Q: What is the target, and where does the minibinder sit on it?

Target sequence: MFDLALLSAGACIAEVTSSDVNYPPENIIDGTNETFWTTTGLYPQHFIISFTSPVLIQTVEIKCVNVKGLLVDRSVQNVPEDFERIQKRVLDHVEGQQQTEEFQLADDTTAQHLKFTITSGHDHFAAVYRVHVNGRAVHQSM

Starting binder sequence: QRRKSRREEYRELLEKISVEELPEDLVEQFKKGLKSKSNAVRKLYEVQYPFFVDIFGEDFIKLIQ

Predicted starting complex, target first:
Amino acid sequence: MFDLALLSAGACIAEVTSSDVNYPPENIIDGTNETFWTTTGLYPQHFIISFTSPVLIQTVEIKCVNVKGLLVDRSVQNVPEDFERIQKRVLDHVEGQQQTEEFQLADDTTAQHLKFTITSGHDHFAAVYRVHVNGRAVHQSM
Amino acid sequence: QRRKSRREEYRELLEKISVEELPEDLVEQFKKGLKSKSNAVRKLYEVQYPFFVDIFGEDFIKLIQ
Repeated sequence: MFDLALLSAGACIAEVTSSDVNYPPENIIDGTNETFWTTTGLYPQHFIISFTSPVLIQTVEIKCVNVKGLLVDRSVQNVPEDFERIQKRVLDHVEGQQQTEEFQLADDTTAQHLKFTITSGHDHFAAVYRVHVNGRAVHQSM
Repeated sequence: QRRKSRREEYRELLEKISVEELPEDLVEQFKKGLKSKSNAVRKLYEVQYPFFVDIFGEDFIKLIQ
């Protein structure tokens, strides 16, 4: 099992609702905990991580600031469409501190795309500085 | 480019209110966020701060001092 959500592994940001030019959504998957994407505008806000091929996911971890309502959806389609909800969380907030939330997924969770929707925040803006997707590639002949 | 960005839409909403109408928790979180020992938290508020100053001017600067 390894982190699938890396630009170096071929993952990309297929869609984002908003972006600051200096803090783009690719910062979520650049492999460092020092960069981040920040929302610019009202909730809801989302970003979509797309993998090079279908993957089987064990865990997802998100490192963020000011996130409150969080939805995680998956798509198995070749394009980022037909999403199915796999997680819904309300993240705890400790003022002035980063948040880390980890999701253990069901054993058969496959995806080509993951959509992360911030539905609400502990402030008017939020940031995501890393998403880890731990899993493995799925053989296409399955 | 002629489409409004999400930032431009948010600016338009904020321009309809006075600085006194900002939620008190937003103001308190700016005061604390700009002084945070967490780089990610502090940089987030540093990135957002100029946007609010541009909209509300010195009144915002004084409000969050």

A: The target is a metazoan F5/8 type C domain-containing protein. The helical, 65-residue binder covers a site made mostly of loops, including target residues D20, T38 to L42, and D123 to A127. Every structure and outcome here is computed, and none rests on a binding measurement.

Q: What does L26M+Q29S+Q48F do to the binder?

A: It scores about level with the start, which remains the running best. Binder M26 lies against target H124 as leucine does, while S29 loses a hydrogen bond to the target's H122 backbone. Binder F48 trades hydrogen bonds with target T38 and T39 for packing on T38 and T40. Gains and losses may cancel.

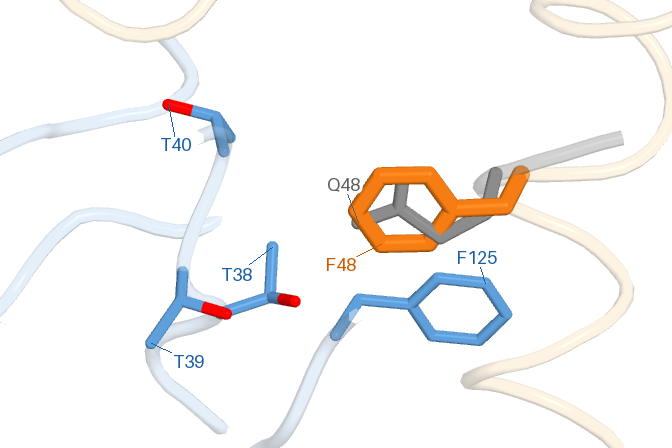
Q48F, with the old side chain in gray, the new one in orange, and target T38, T39, T40 and F125 in blue. Dashes in these pictures mark polar contacts in a single prediction; the text goes by what most predictions agree on, which may be fewer bonds.

Q: And F52L?

A: The modelled interaction gets weaker. Binder F52 rests against target F125, and with leucine there is no reliable pose, so the aromatic ring may support that contact or the binder's fold.

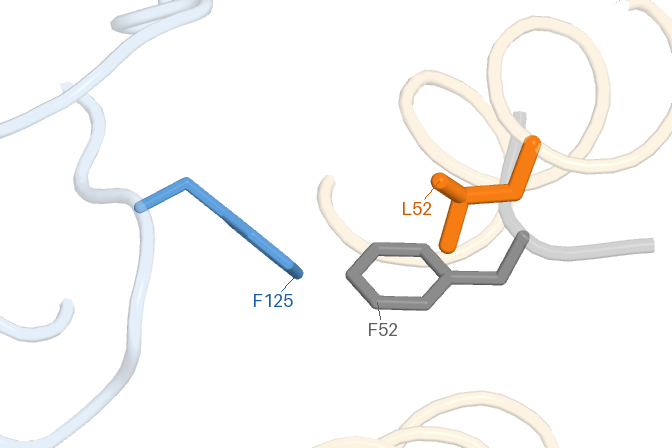
F52L beside target F125.

Q: How does R6K+Q29K+L44F fare?

A: It scores far below the start and cannot be placed with confidence. Binder L44 normally fits among target V65, F125, A126 and A127. Phenylalanine may crowd that hydrophobic pocket, but this mutant cannot separate the three mutations.

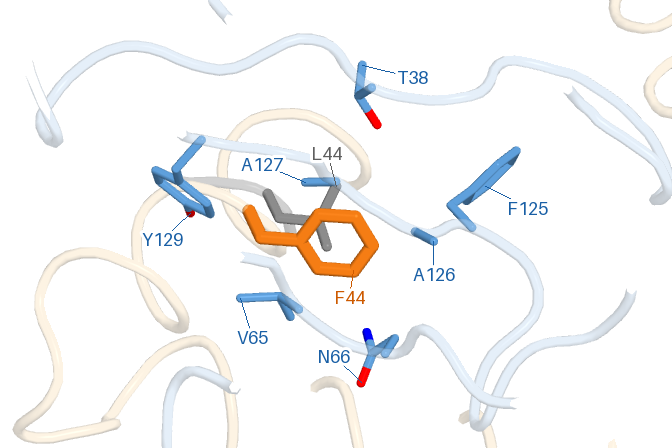
L44F among target V65, F125, A126 and A127.

Q: What about R6K alone?

A: The modelled interaction gets much stronger, making this the running best. Binder R6 hydrogen-bonds to the target's L42 backbone. K6 instead bonds to the backbones of target T17 and P44 and packs against both and Q45, suggesting that the slimmer lysine fits better here. The previous loss therefore probably involves Q29K, L44F or both.

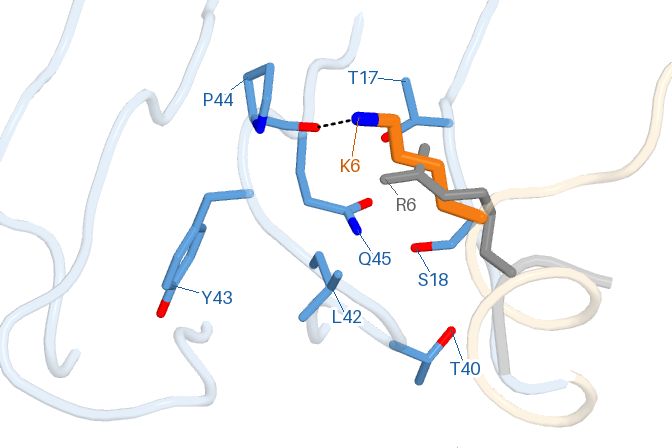
R6K with target T17, L42, P44 and Q45.

Q: With K6 carried forward, what does R7Q+Y10R+F30S do?

A: It is predicted to be very damaging, and no dependable pose emerges. It removes the charge that binder R7 pairs with target D20, along with the rings that cover target G41, L42 and F125. Any of these could matter.

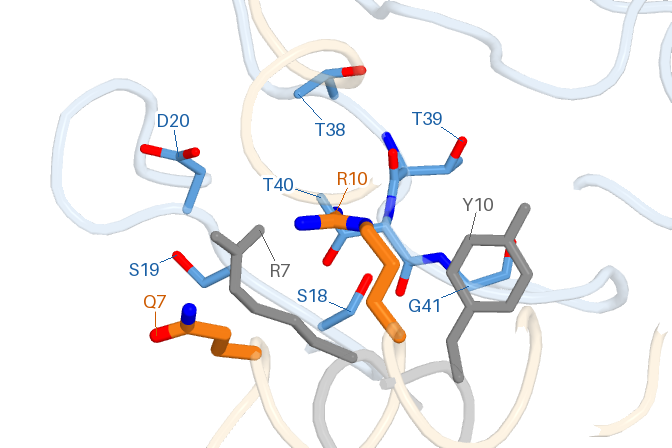
Y10R and R7Q, laid onto the earlier design's pose, near target D20, T40 and G41.

Q: And R7K+F30R+K43E?

A: This scores far below the running best. The pose shifts, and neither binder K7 nor R30 holds a steady contact, although E43 hydrogen-bonds to target Y23. In this combination, keeping a positive charge at position 7 does not preserve the salt bridge to target D20.

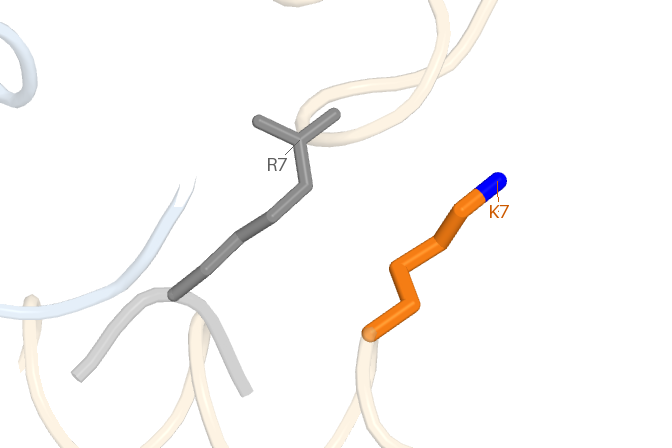
R7K, with the old binder laid onto the new pose and no target residue near enough to draw.

Q: What happens with S5D?

A: It is expected to hurt. Binder S5 only grazes target T17, whereas D5 meets target S19 and hydrogen-bonds to T40. Binder R2 also gains a salt bridge to target E15, but K6 loses target T17 and Q45, apparently a poor exchange.

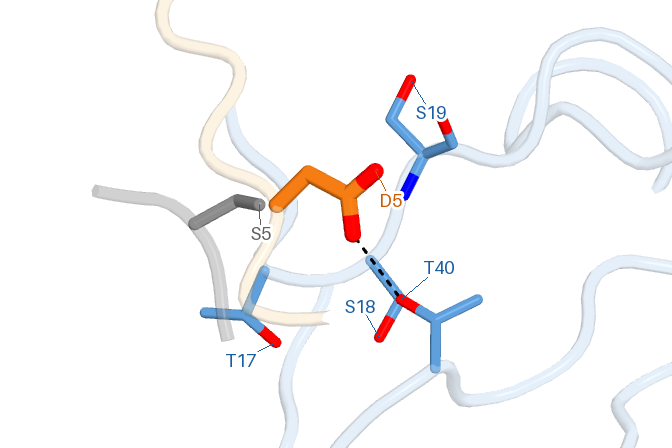
S5D with target T17, S18, S19 and T40.

Q: What about L26I?

A: The modelled interaction gets much weaker. Binder L26 touches target H124 and F125, while isoleucine reaches only H124, and binder P23 loses its own contact there. Branching next to the backbone may suit this helical position poorly.

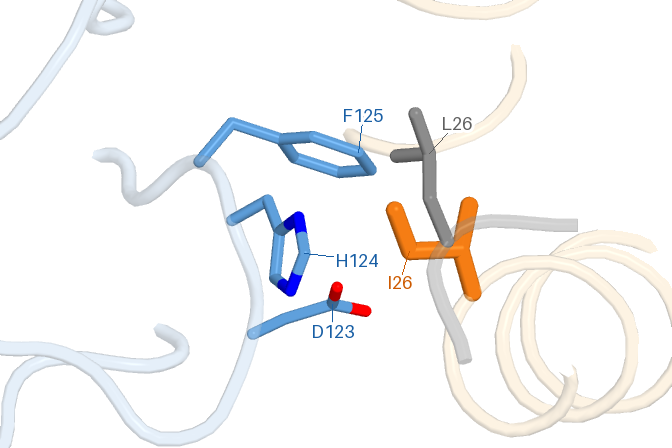
L26I beside target D123, H124 and F125.

Q: How does L26F+Q29N+L44Q compare?

A: It scores far below the running best. Binder F26 misses target F125, and N29 loses hydrogen bonds to target D123 and H124. Binder Q44 bonds to target T38 and Y129 but gives up F125 and A126. The new polar contacts may not repay the lost hydrophobic packing.

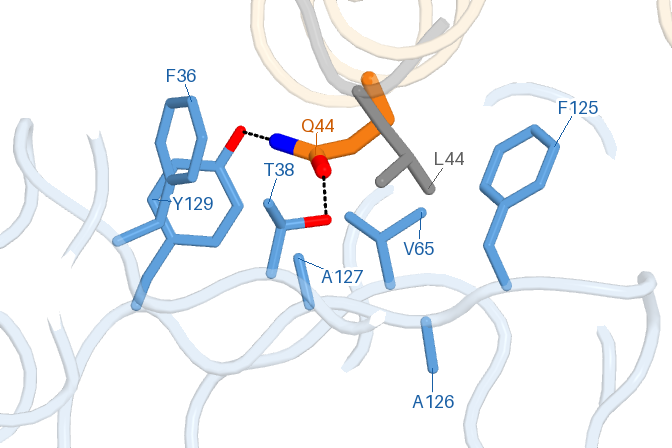
L44Q among target F36, T38, V65, F125 and Y129.

Q: And S5E+R7F+L26Y?

A: It is expected to hurt badly. The binder shifts, with E5 only skimming the target. Binder F7 still touches target T40 but cannot form the D20 salt bridge, and Y26 lies along target H122 to H124, off F125.

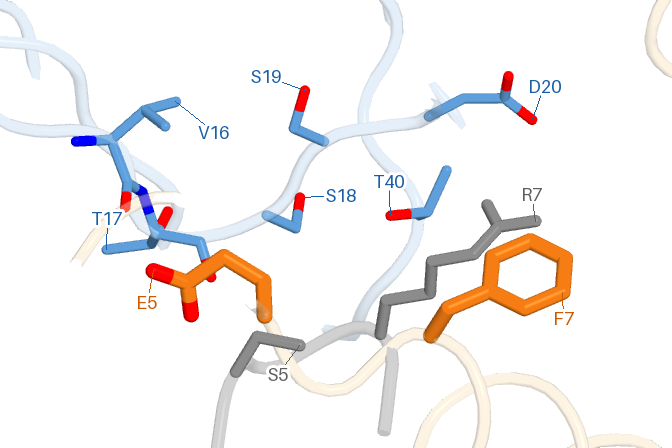
R7F and S5E near target V16 to D20 and T40.

Q: What does V47A do?

A: It scores far above the running best and takes its place. Alanine touches target Y23 and F36 just as valine does, while binder V41 gains target Q97 and a few other contacts lapse. A smaller, helix-friendly residue may let the helix settle better, but the contacts do not explain so large a gain.

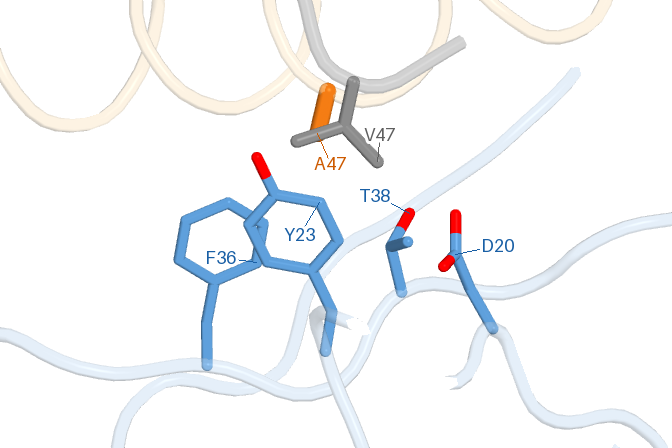
V47A with target D20, Y23, F36 and T38.

Q: Building on K6 and A47, what about K6N+L44K+F51Q?

A: It is predicted to be severely damaging, with no trustworthy pose. It replaces the lysine that reaches target P44 and the ring resting on target T40, and it puts a charge where binder L44 meets the hydrophobic pocket. Burying that charge is plausibly costly, though its share is unknown.

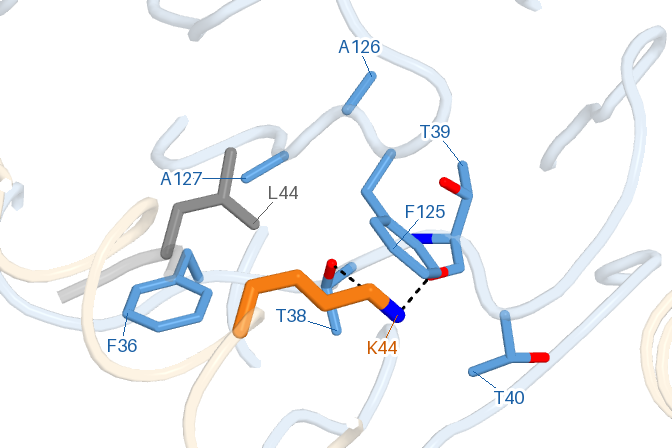
L44K near target F36, T38, F125, A126 and A127.

Q: And F52Q?

A: The modelled interaction gets much weaker. Neither side chain does more than brush the target near F125 here, yet binder K6 and R7 lose backbone hydrogen bonds to target T17 and T40. F52 may act indirectly, by holding the binder's helices in place.

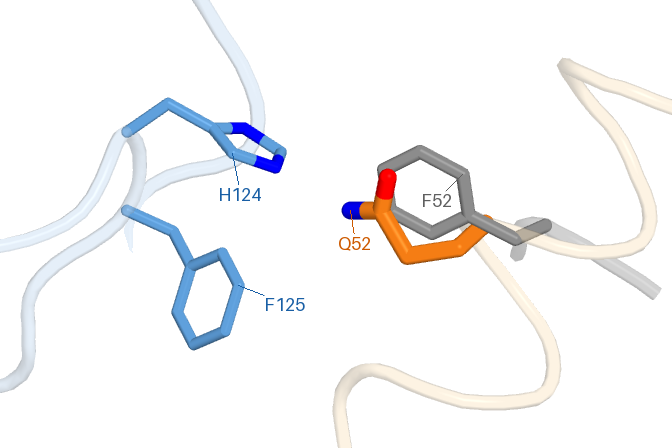
F52Q beside target H124 and F125.

Q: What comes of K6R+R7M+F52N?

A: This mutant scores far below the running best. Binder N52 gains a hydrogen bond to target H124, but R6 hardly reaches the target and M7 has no lasting contact. Their bonds to target T17, P44, D20 and T40 are gone.

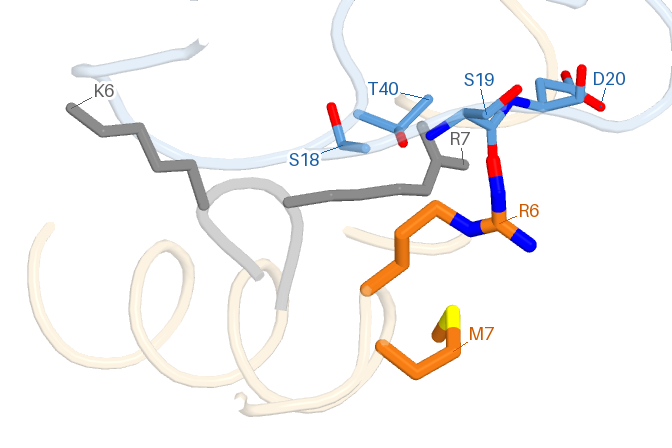
K6R and R7M, with the old binder laid onto the new pose, near target S18, S19, D20 and T40.

Q: How about R7Y+Y10F+Q48A?

A: It is expected to hurt greatly. Binder F10 keeps the tyrosine's packing, but Y7 loses the salt bridge to target D20, and A48 loses the hydrogen bonds to target T38 and T39. Since the earlier mutant containing Q48F is tolerated without those bonds, position 7 is the likelier cause.

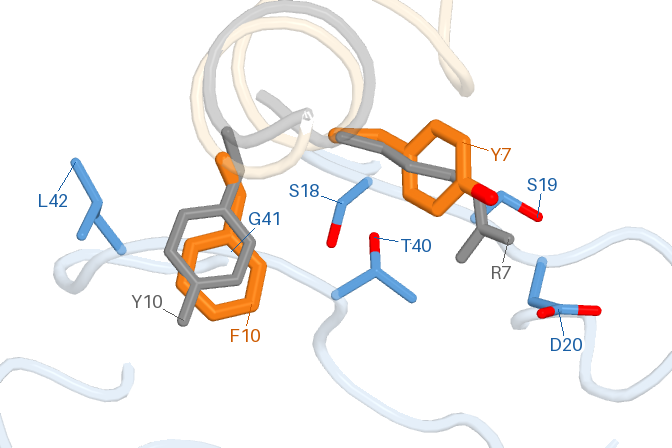
R7Y and Y10F with target D20, T40, G41 and L42.

Q: What does K6F do?

A: The modelled interaction gets far weaker. The ring still meets target T17, but the hydrogen bonds to target T17 and P44 vanish, as do those from binder R7 to target T40. This spot seems to favor a slim, flexible hydrogen-bond donor.

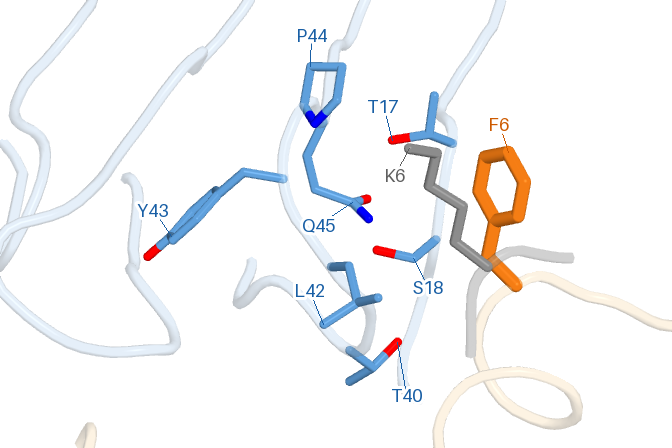
K6F with target T17, T40, P44 and Q45.

Q: And A40P?

A: It is predicted to be tolerated, scoring about the same, and is not carried forward. Proline keeps alanine's contacts with target Q98 and Y129, perhaps because it sits near the start of a helix, where its ring disturbs little.

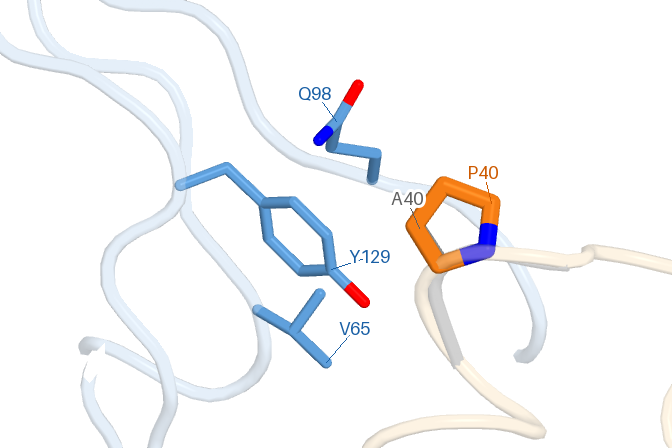
A40P beside target V65, Q98 and Y129.

Q: What about Q29S+A40K+K43R?

A: It is predicted to be advantageous and becomes the running best. Binder K40 keeps target Q98 and Y129 while adding a salt bridge to E34 and a hydrogen bond to the N33 backbone. Binder R43 stays on target F36 and bonds to the E34 backbone, and binder S29 bonds to target D123. Positive charge plausibly suits this acidic edge, but no single mutation can take the credit.

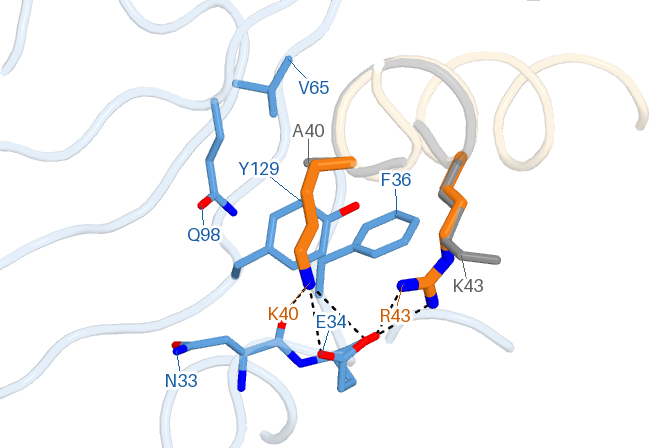
A40K and K43R with target N33, E34, F36, Q98 and Y129.

Q: On that background, what does Y10I do?

A: It scores below the running best. Binder Y10 covers target T40 and G41, whereas isoleucine meets G41 and L42. Binder K6 and R7 also lose hydrogen bonds to target T17 and T40, so the ring may help seat the first helix.

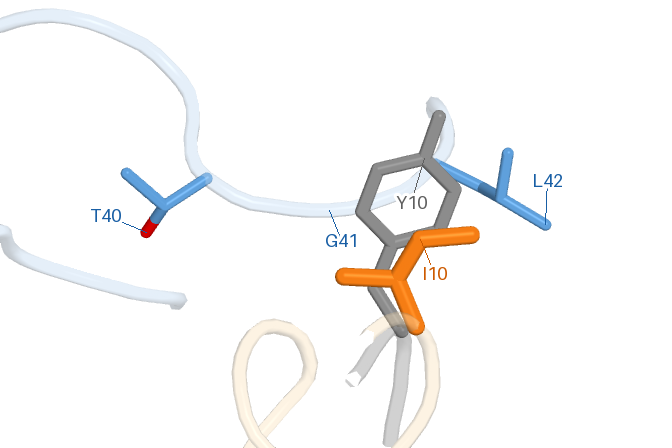
Y10I beside target T40, G41 and L42.

Q: Which design is best overall?

A: The one carrying R6K+Q29S+A40K+K43R+V47A, which scores far above the start and has a confidently predicted interface.

Final sequence: QRRKSKREEYRELLEKISVEELPEDLVESFKKGLKSKSNKVRRLYEAQYPFFVDIFGEDFIKLIQ

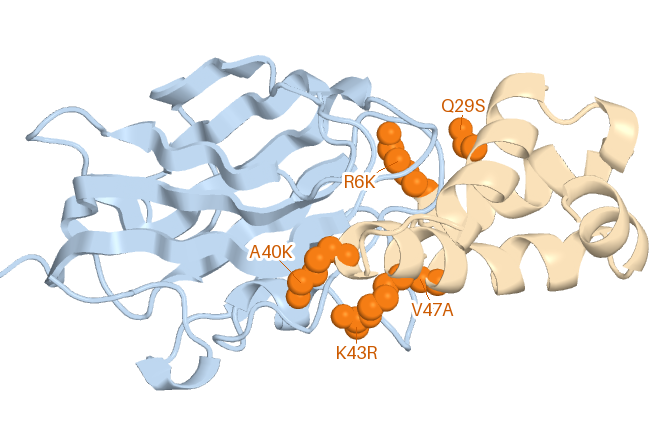
The whole final complex, with the target in pale blue, the binder in pale orange, and side chains that differ from the start as orange spheres.

Q: What does this target want from a binder?

A: On the binder's first helix, the predictions favor lysine at 6 for target T17 and P44, arginine at 7 for target D20, and tyrosine at 10 over target G41. Around target F125 they favor hydrophobic packing from binder L26, F30 and L44, with F52 as likely structural support. Binder Y45 and Q48 supply hydrogen bonds nearby, though neither is tested alone. Alanine is preferred to valine at binder position 47, and S29, K40 and R43 are favored as a set, facing target D123 and E34.

The predictions argue against aspartate at binder position 5, arginine or phenylalanine at 6, isoleucine at 10 or 26, and losing the ring at 52. Replacing binder R7, F30 or L44 also looks risky, although that evidence comes only from combined mutations.